Changes to a minibinder against an AbiEii/AbiGii toxin family protein

The target is a bacterial nucleotidyl transferase of the AbiEii/AbiGii toxin family.

Target sequence: MDISLNEPICAATEMMLDASHQLRVATIEDIVAEKLRALLQQPIRNRDRRQDLLDLAIVLSSDTELDRERVARFLIRKAAARRVPVSRAAFHDPDVLIRAERDYSALRTTTRHRFAPFVDADALLHAFVATLPIPEH

Starting binder sequence: GLRLYIGIAKNPSNPSIDYDALISDIRDVLEKAPKSESDKEIAEKIQKVFAKHGLSGSYQFDDDDNEIILLGYDN

Nothing here rests on binding measurements; every structure and outcome is a prediction.

Mutant 1. Changing the binder's last residue, N to A at position 75, gives a much poorer predicted binder than the starting design. N75 only grazes target R114, yet with alanine there is no reliable pose. So faint a contact does not explain the drop. The starting design remains the current lead.

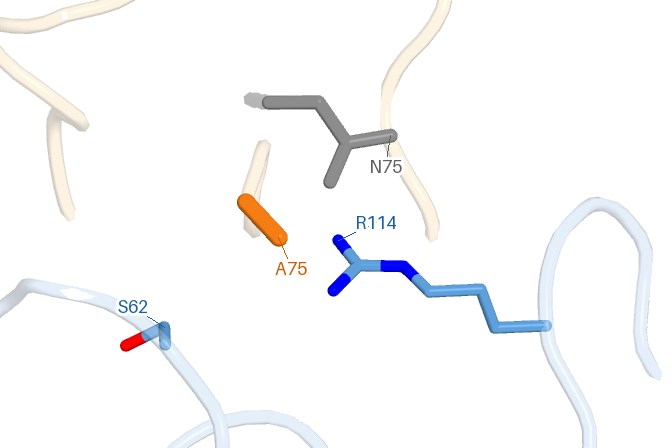
The N to A change at position 75 near target S62 and R114, with the old side chain gray, the new one orange and target residues blue. The close-ups each come from a single predicted structure, whose polar contacts are dashed; a bond that most other predictions lack is treated as absent in the text.

Mutant 2. With L to Y at position 30, in the binder's first helix, the design underperforms badly in silico. L30 rests against target L17 and H21, whereas the tyrosine version has no dependable placement. A larger ring with a polar tip may fit this spot less well than leucine.

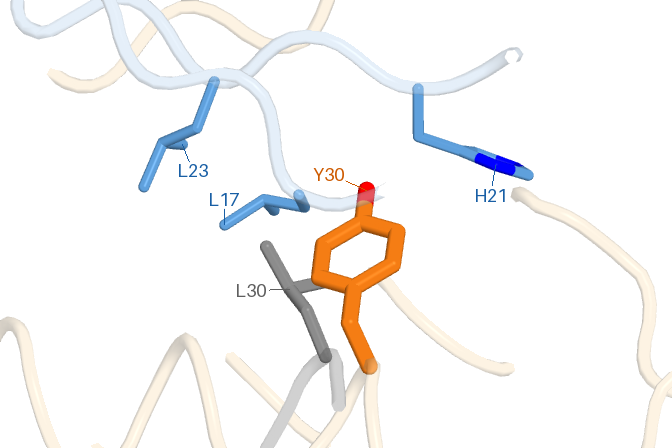
The L to Y change at position 30, with target L17, H21 and L23.

Mutant 3. Q to E at position 60, on the binder's second strand, makes a poorer predicted binder. Q60 lies against target R49, so an acid might seem a natural partner, but the complex can no longer be modelled with confidence. The neutral amide apparently suits the site better.

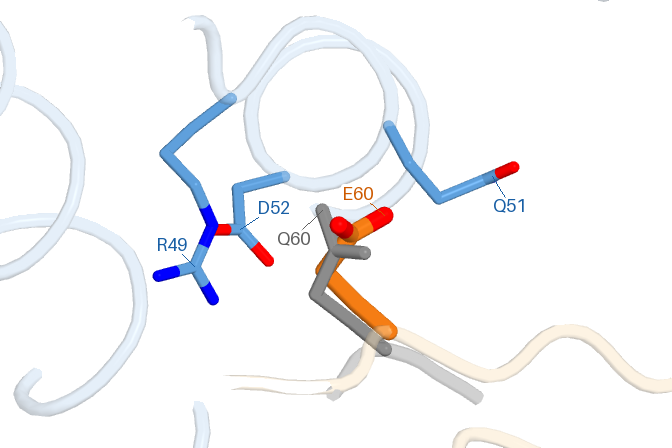
The Q to E change at position 60, with target R49, Q51 and D52.

Mutant 4. E to D at position 44, in the binder's second helix, outperforms the current lead in silico by a wide margin. E44 forms a salt bridge with target R112, while the shorter aspartate makes no lasting target contact. Elsewhere, binder D62 gains a contact with target R49. These differences do not clearly account for the improvement, but they suggest the R112 bridge is dispensable. This mutant becomes the current lead.

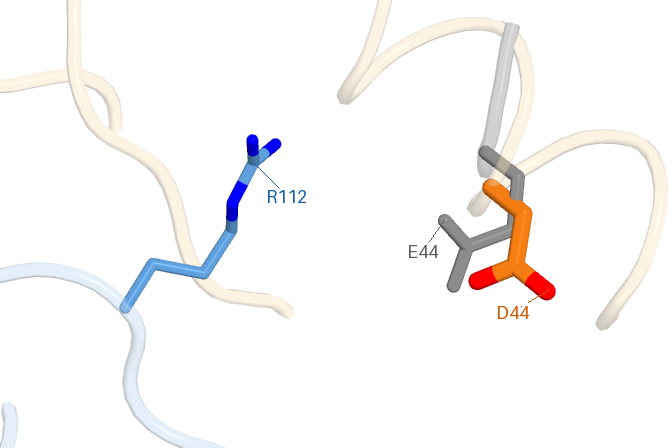
The E to D change at position 44, with target R112.

Mutant 5. Y to F at position 5 and P to A at position 12 together yield a far poorer predicted binder. Y5, on the binder's first strand, lies against target R24 and I31, and P12, in a loop, touches target D63. Without the tyrosine hydroxyl and the rigid proline ring, no convincing pose emerges. Either change could be responsible.

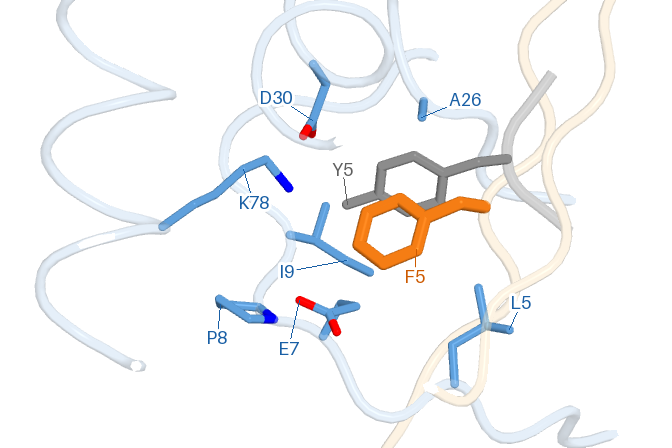
The Y to F change at position 5, with nearby target residues including A26, D30 and K78.

Mutant 6. Pairing A to L at position 9 with Q to E at position 60 underperforms the current lead in silico. In a binder loop, A9 touches target I28 and T64; leucine keeps T64 but trades I28 for I58 and V59. Q60 contacts target R49, Q51 and D52, whereas glutamate keeps Q51 and forms a salt bridge with R50. The binder shifts, gaining some polar contacts but losing the backbone hydrogen bonds from its L2 to target S20 and Q22. That lost pairing may outweigh the gains, though the changes are not separated here.

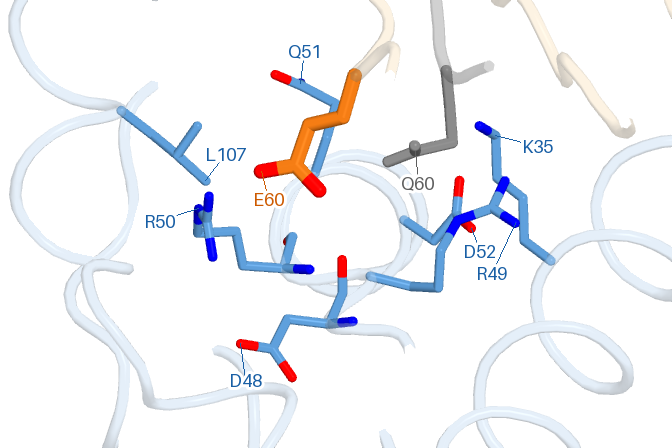
The Q to E change at position 60, with target residues including R49, R50, Q51 and D52.

Mutant 7. The combination of K to S at position 10 and L to I at position 71 is a much poorer predicted binder. K10, in a binder loop, only brushes target T64, while L71 on the third strand sits against target D55 and V59. The mutant has no reliable pose. Isoleucine branches closer to the backbone and may fit differently, but the serine could also be at fault.

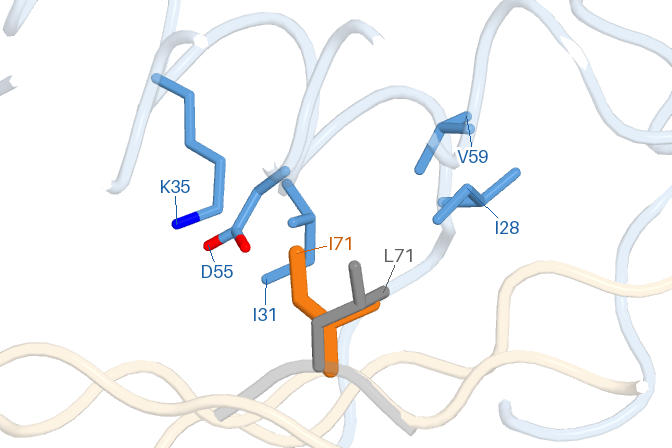
The L to I change at position 71, with target I28, I31, K35, D55 and V59.

Mutant 8. After Y to E at position 5, the design underperforms heavily in silico. Glutamate forms a salt bridge with target R24, but gives up tyrosine's contact with I31 and brings a negative charge near D30. Binder L30 also moves from target H21 to L23, and binder D62 loses target R49. The new bridge seems a poor exchange for tyrosine's packing.

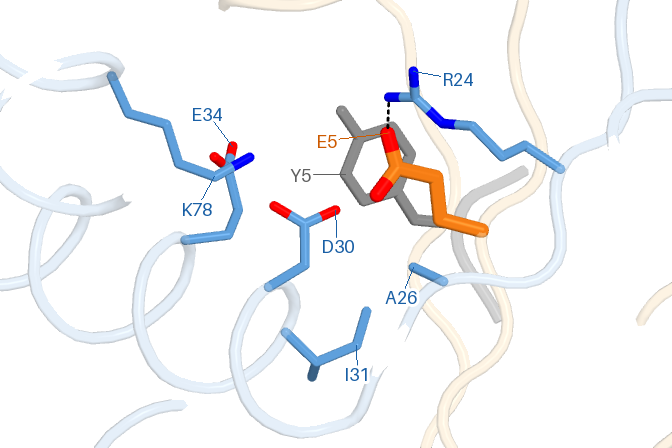
The Y to E change at position 5, with target residues including R24, D30 and I31.

Mutant 9. A change in the binder's first helix, Y to K at position 19, produces a far poorer predicted binder. Neither residue holds a lasting target contact. Among the knock-on effects, binder A9 moves from target I28 to V59, and binder L30 loses target H21. The tyrosine may support the binder's own fold, though the contacts leave the cause open.

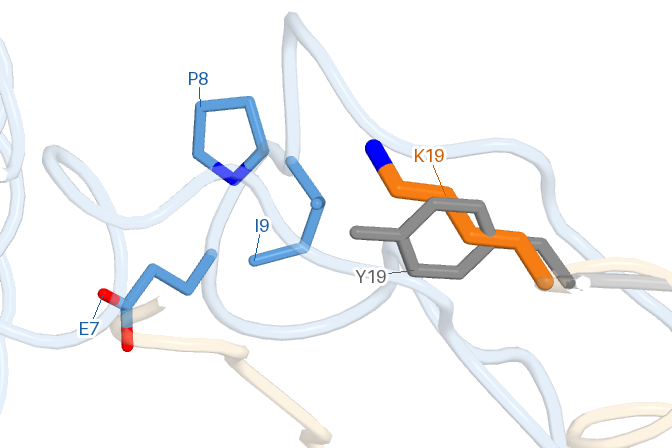
The Y to K change at position 19, with target E7, P8 and I9.

Mutant 10. L to G at position 2, on the binder's first strand, strongly underperforms in silico. L2 makes backbone hydrogen bonds with target S20 and Q22 and lies against H21; with glycine, the binder's placement is uncertain. Glycine can make the same hydrogen bonds in principle, but its flexibility and lack of a side chain probably loosen the strand.

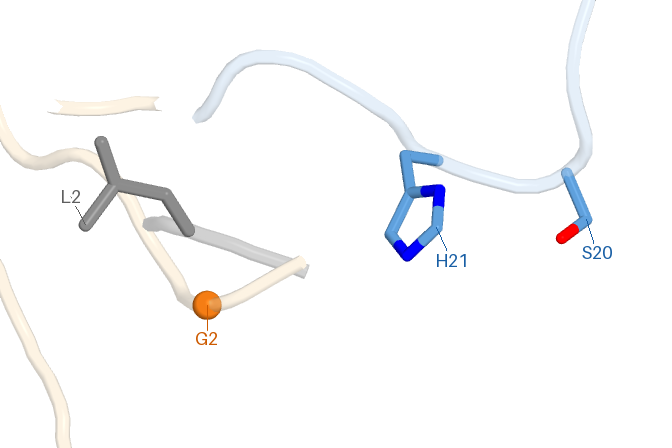
The L to G change at position 2, with target S20 and H21.

Mutant 11. Swapping F to S at position 61, on the binder's second strand, makes a much poorer predicted binder. Both residues merely skim target R49. However, the pose shifts, breaking the backbone hydrogen bonds from binder L4 to target Q22 and from binder I6 to target R24. The phenylalanine plausibly braces the fold that holds the first strand in place.

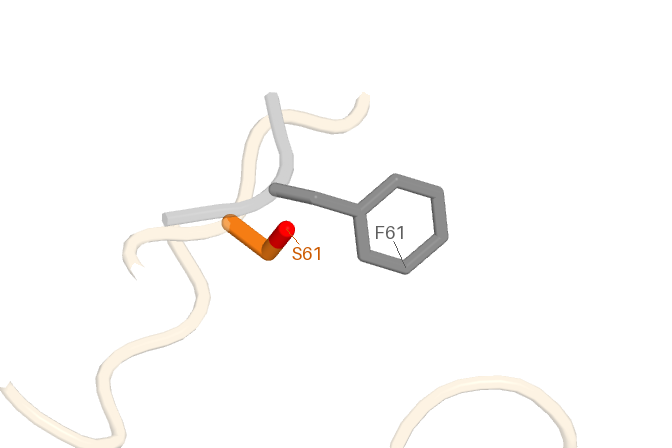
The F to S change at position 61, with no target residue close enough to draw.

Mutant 12. D to T at position 65, in a binder loop, leaves the design underperforming severely in silico. D65 forms salt bridges with target R37, R45 and R82, despite lying near the like-charged E34. Neutral threonine cannot replace those bridges, which likely explains why no credible pose is found.

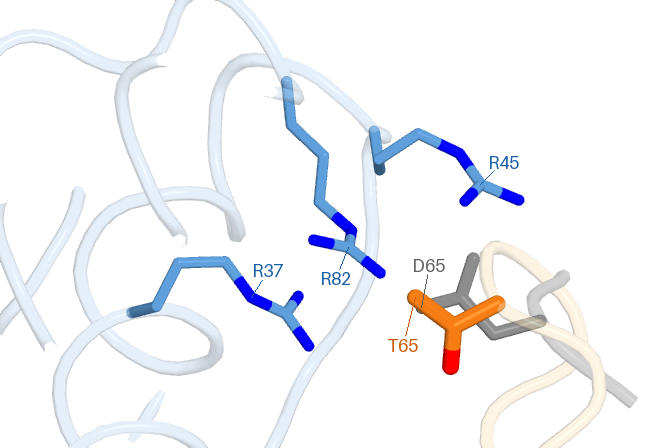
The D to T change at position 65, with target R37, R45 and R82.

Mutant 13. L to W at position 4, together with I to T at position 69, gives a better predicted binder. On the binder's first strand, tryptophan keeps leucine's backbone hydrogen bonds to target Q22 and R24 and its contact with H21, and also reaches L23. On the third strand, I69 lies against target I31 and E34, while the smaller threonine only grazes I31 and K35. Binder L30 gains target L23, although some other contacts go, including binder L2 with target H21. Fuller packing around L23 is a plausible reason, but neither change is tested alone. Both are carried into the new current lead.

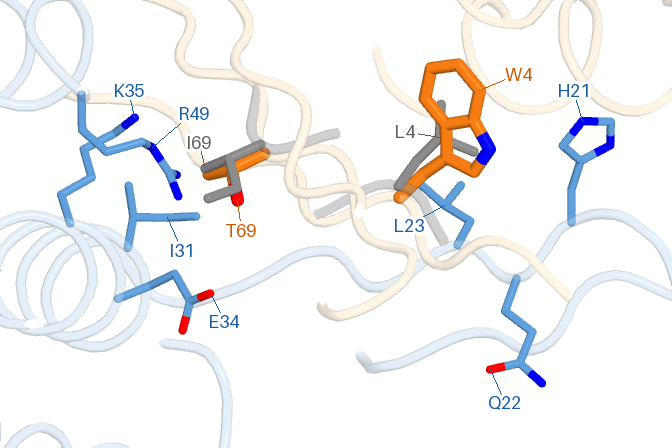
The L to W change at position 4 and I to T change at position 69, with target residues including H21, L23, I31 and K35.

Mutant 14. With Q to R at position 60, the result is a far poorer predicted binder than the current lead. Q60 sits against target R49 and Q51, and the arginine version lacks a reliable pose. Repulsion from R49 may contribute, but since glutamate also fares poorly, the broader inference is that this site prefers a neutral side chain.

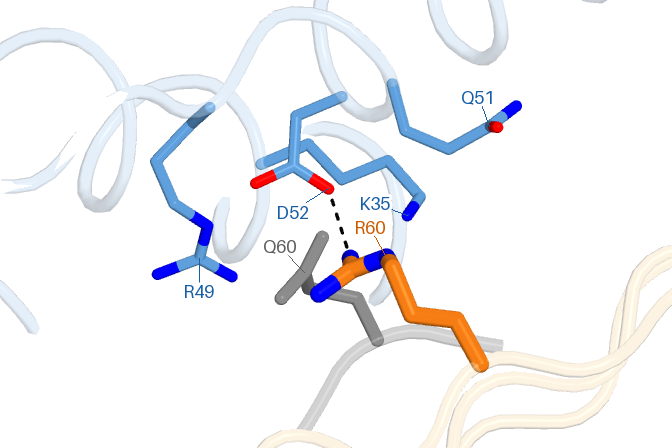
The Q to R change at position 60, with target K35, R49, Q51 and D52.

Mutant 15. L to Y at position 71 underperforms in silico. Leucine contacts target D55 and V59, whereas tyrosine lies against I31 and K35, with the binder in a different pose. The original site seems fitted to leucine's shape and unable to take the ring.

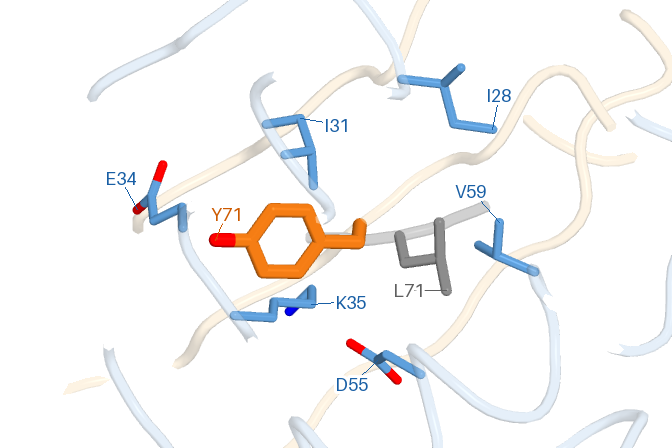
The L to Y change at position 71, with target residues including I31, K35, D55 and V59.

Mutant 16. Changing I to W at position 23, in the binder's first helix, results in a much poorer predicted binder. Tryptophan keeps isoleucine's contact with target V25 and adds target I3. Other contacts appear too, but binder L30 loses target H21. The bulky ring may nudge the helix out of place; extra contacts alone do not make a better design.

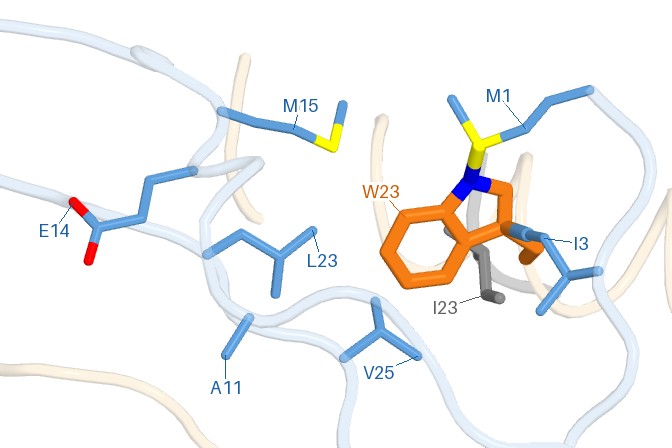
The I to W change at position 23, with target residues including I3, L23 and V25.

The best design overall is mutant 13, which carries L to W at position 4, E to D at position 44 and I to T at position 69. It is a far better predicted binder than the start, with a confidently modelled interface.

Final binder sequence: GLRWYIGIAKNPSNPSIDYDALISDIRDVLEKAPKSESDKEIADKIQKVFAKHGLSGSYQFDDDDNEITLLGYDN

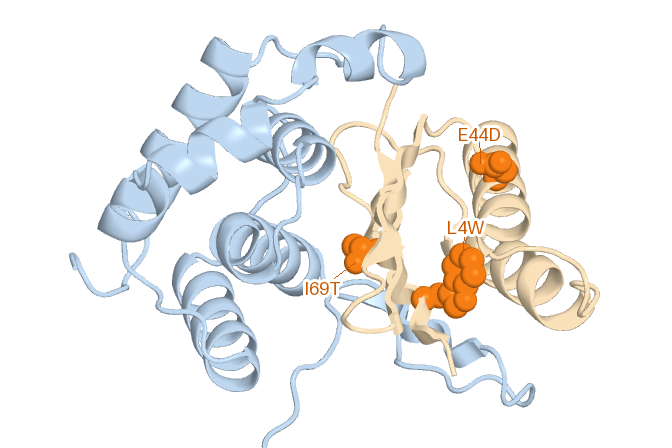
The final complex, with the target pale blue, the binder pale orange and side chains that differ from the start as orange spheres.

For this target, the predictions favor a binder strand whose positions 2, 4 and 6 pair through the backbone with target S20, Q22, R24 and A26. Leucine suits position 2, tyrosine suits position 5 against target R24, and tryptophan works at position 4, at least alongside T69. Medium-sized aliphatic side chains fit the neighboring surfaces: binder I23 on target V25, L30 on target H21 and L23, and L71 on target D55 and V59.

The predictions also favor an acidic patch, with binder D62, D64 and D65 facing target R37, R45, R47, R49 and R82, though only D65 is tested directly. Binder position 60 does best as neutral glutamine, and position 44 as aspartate. Changes to avoid include large rings at binder positions 23, 30 and 71, either charge at 60, an acid at 5, glycine at 2 and loss of the acid at 65. Binder Y19, F61 and N75 are also worth keeping, despite making little or no target contact.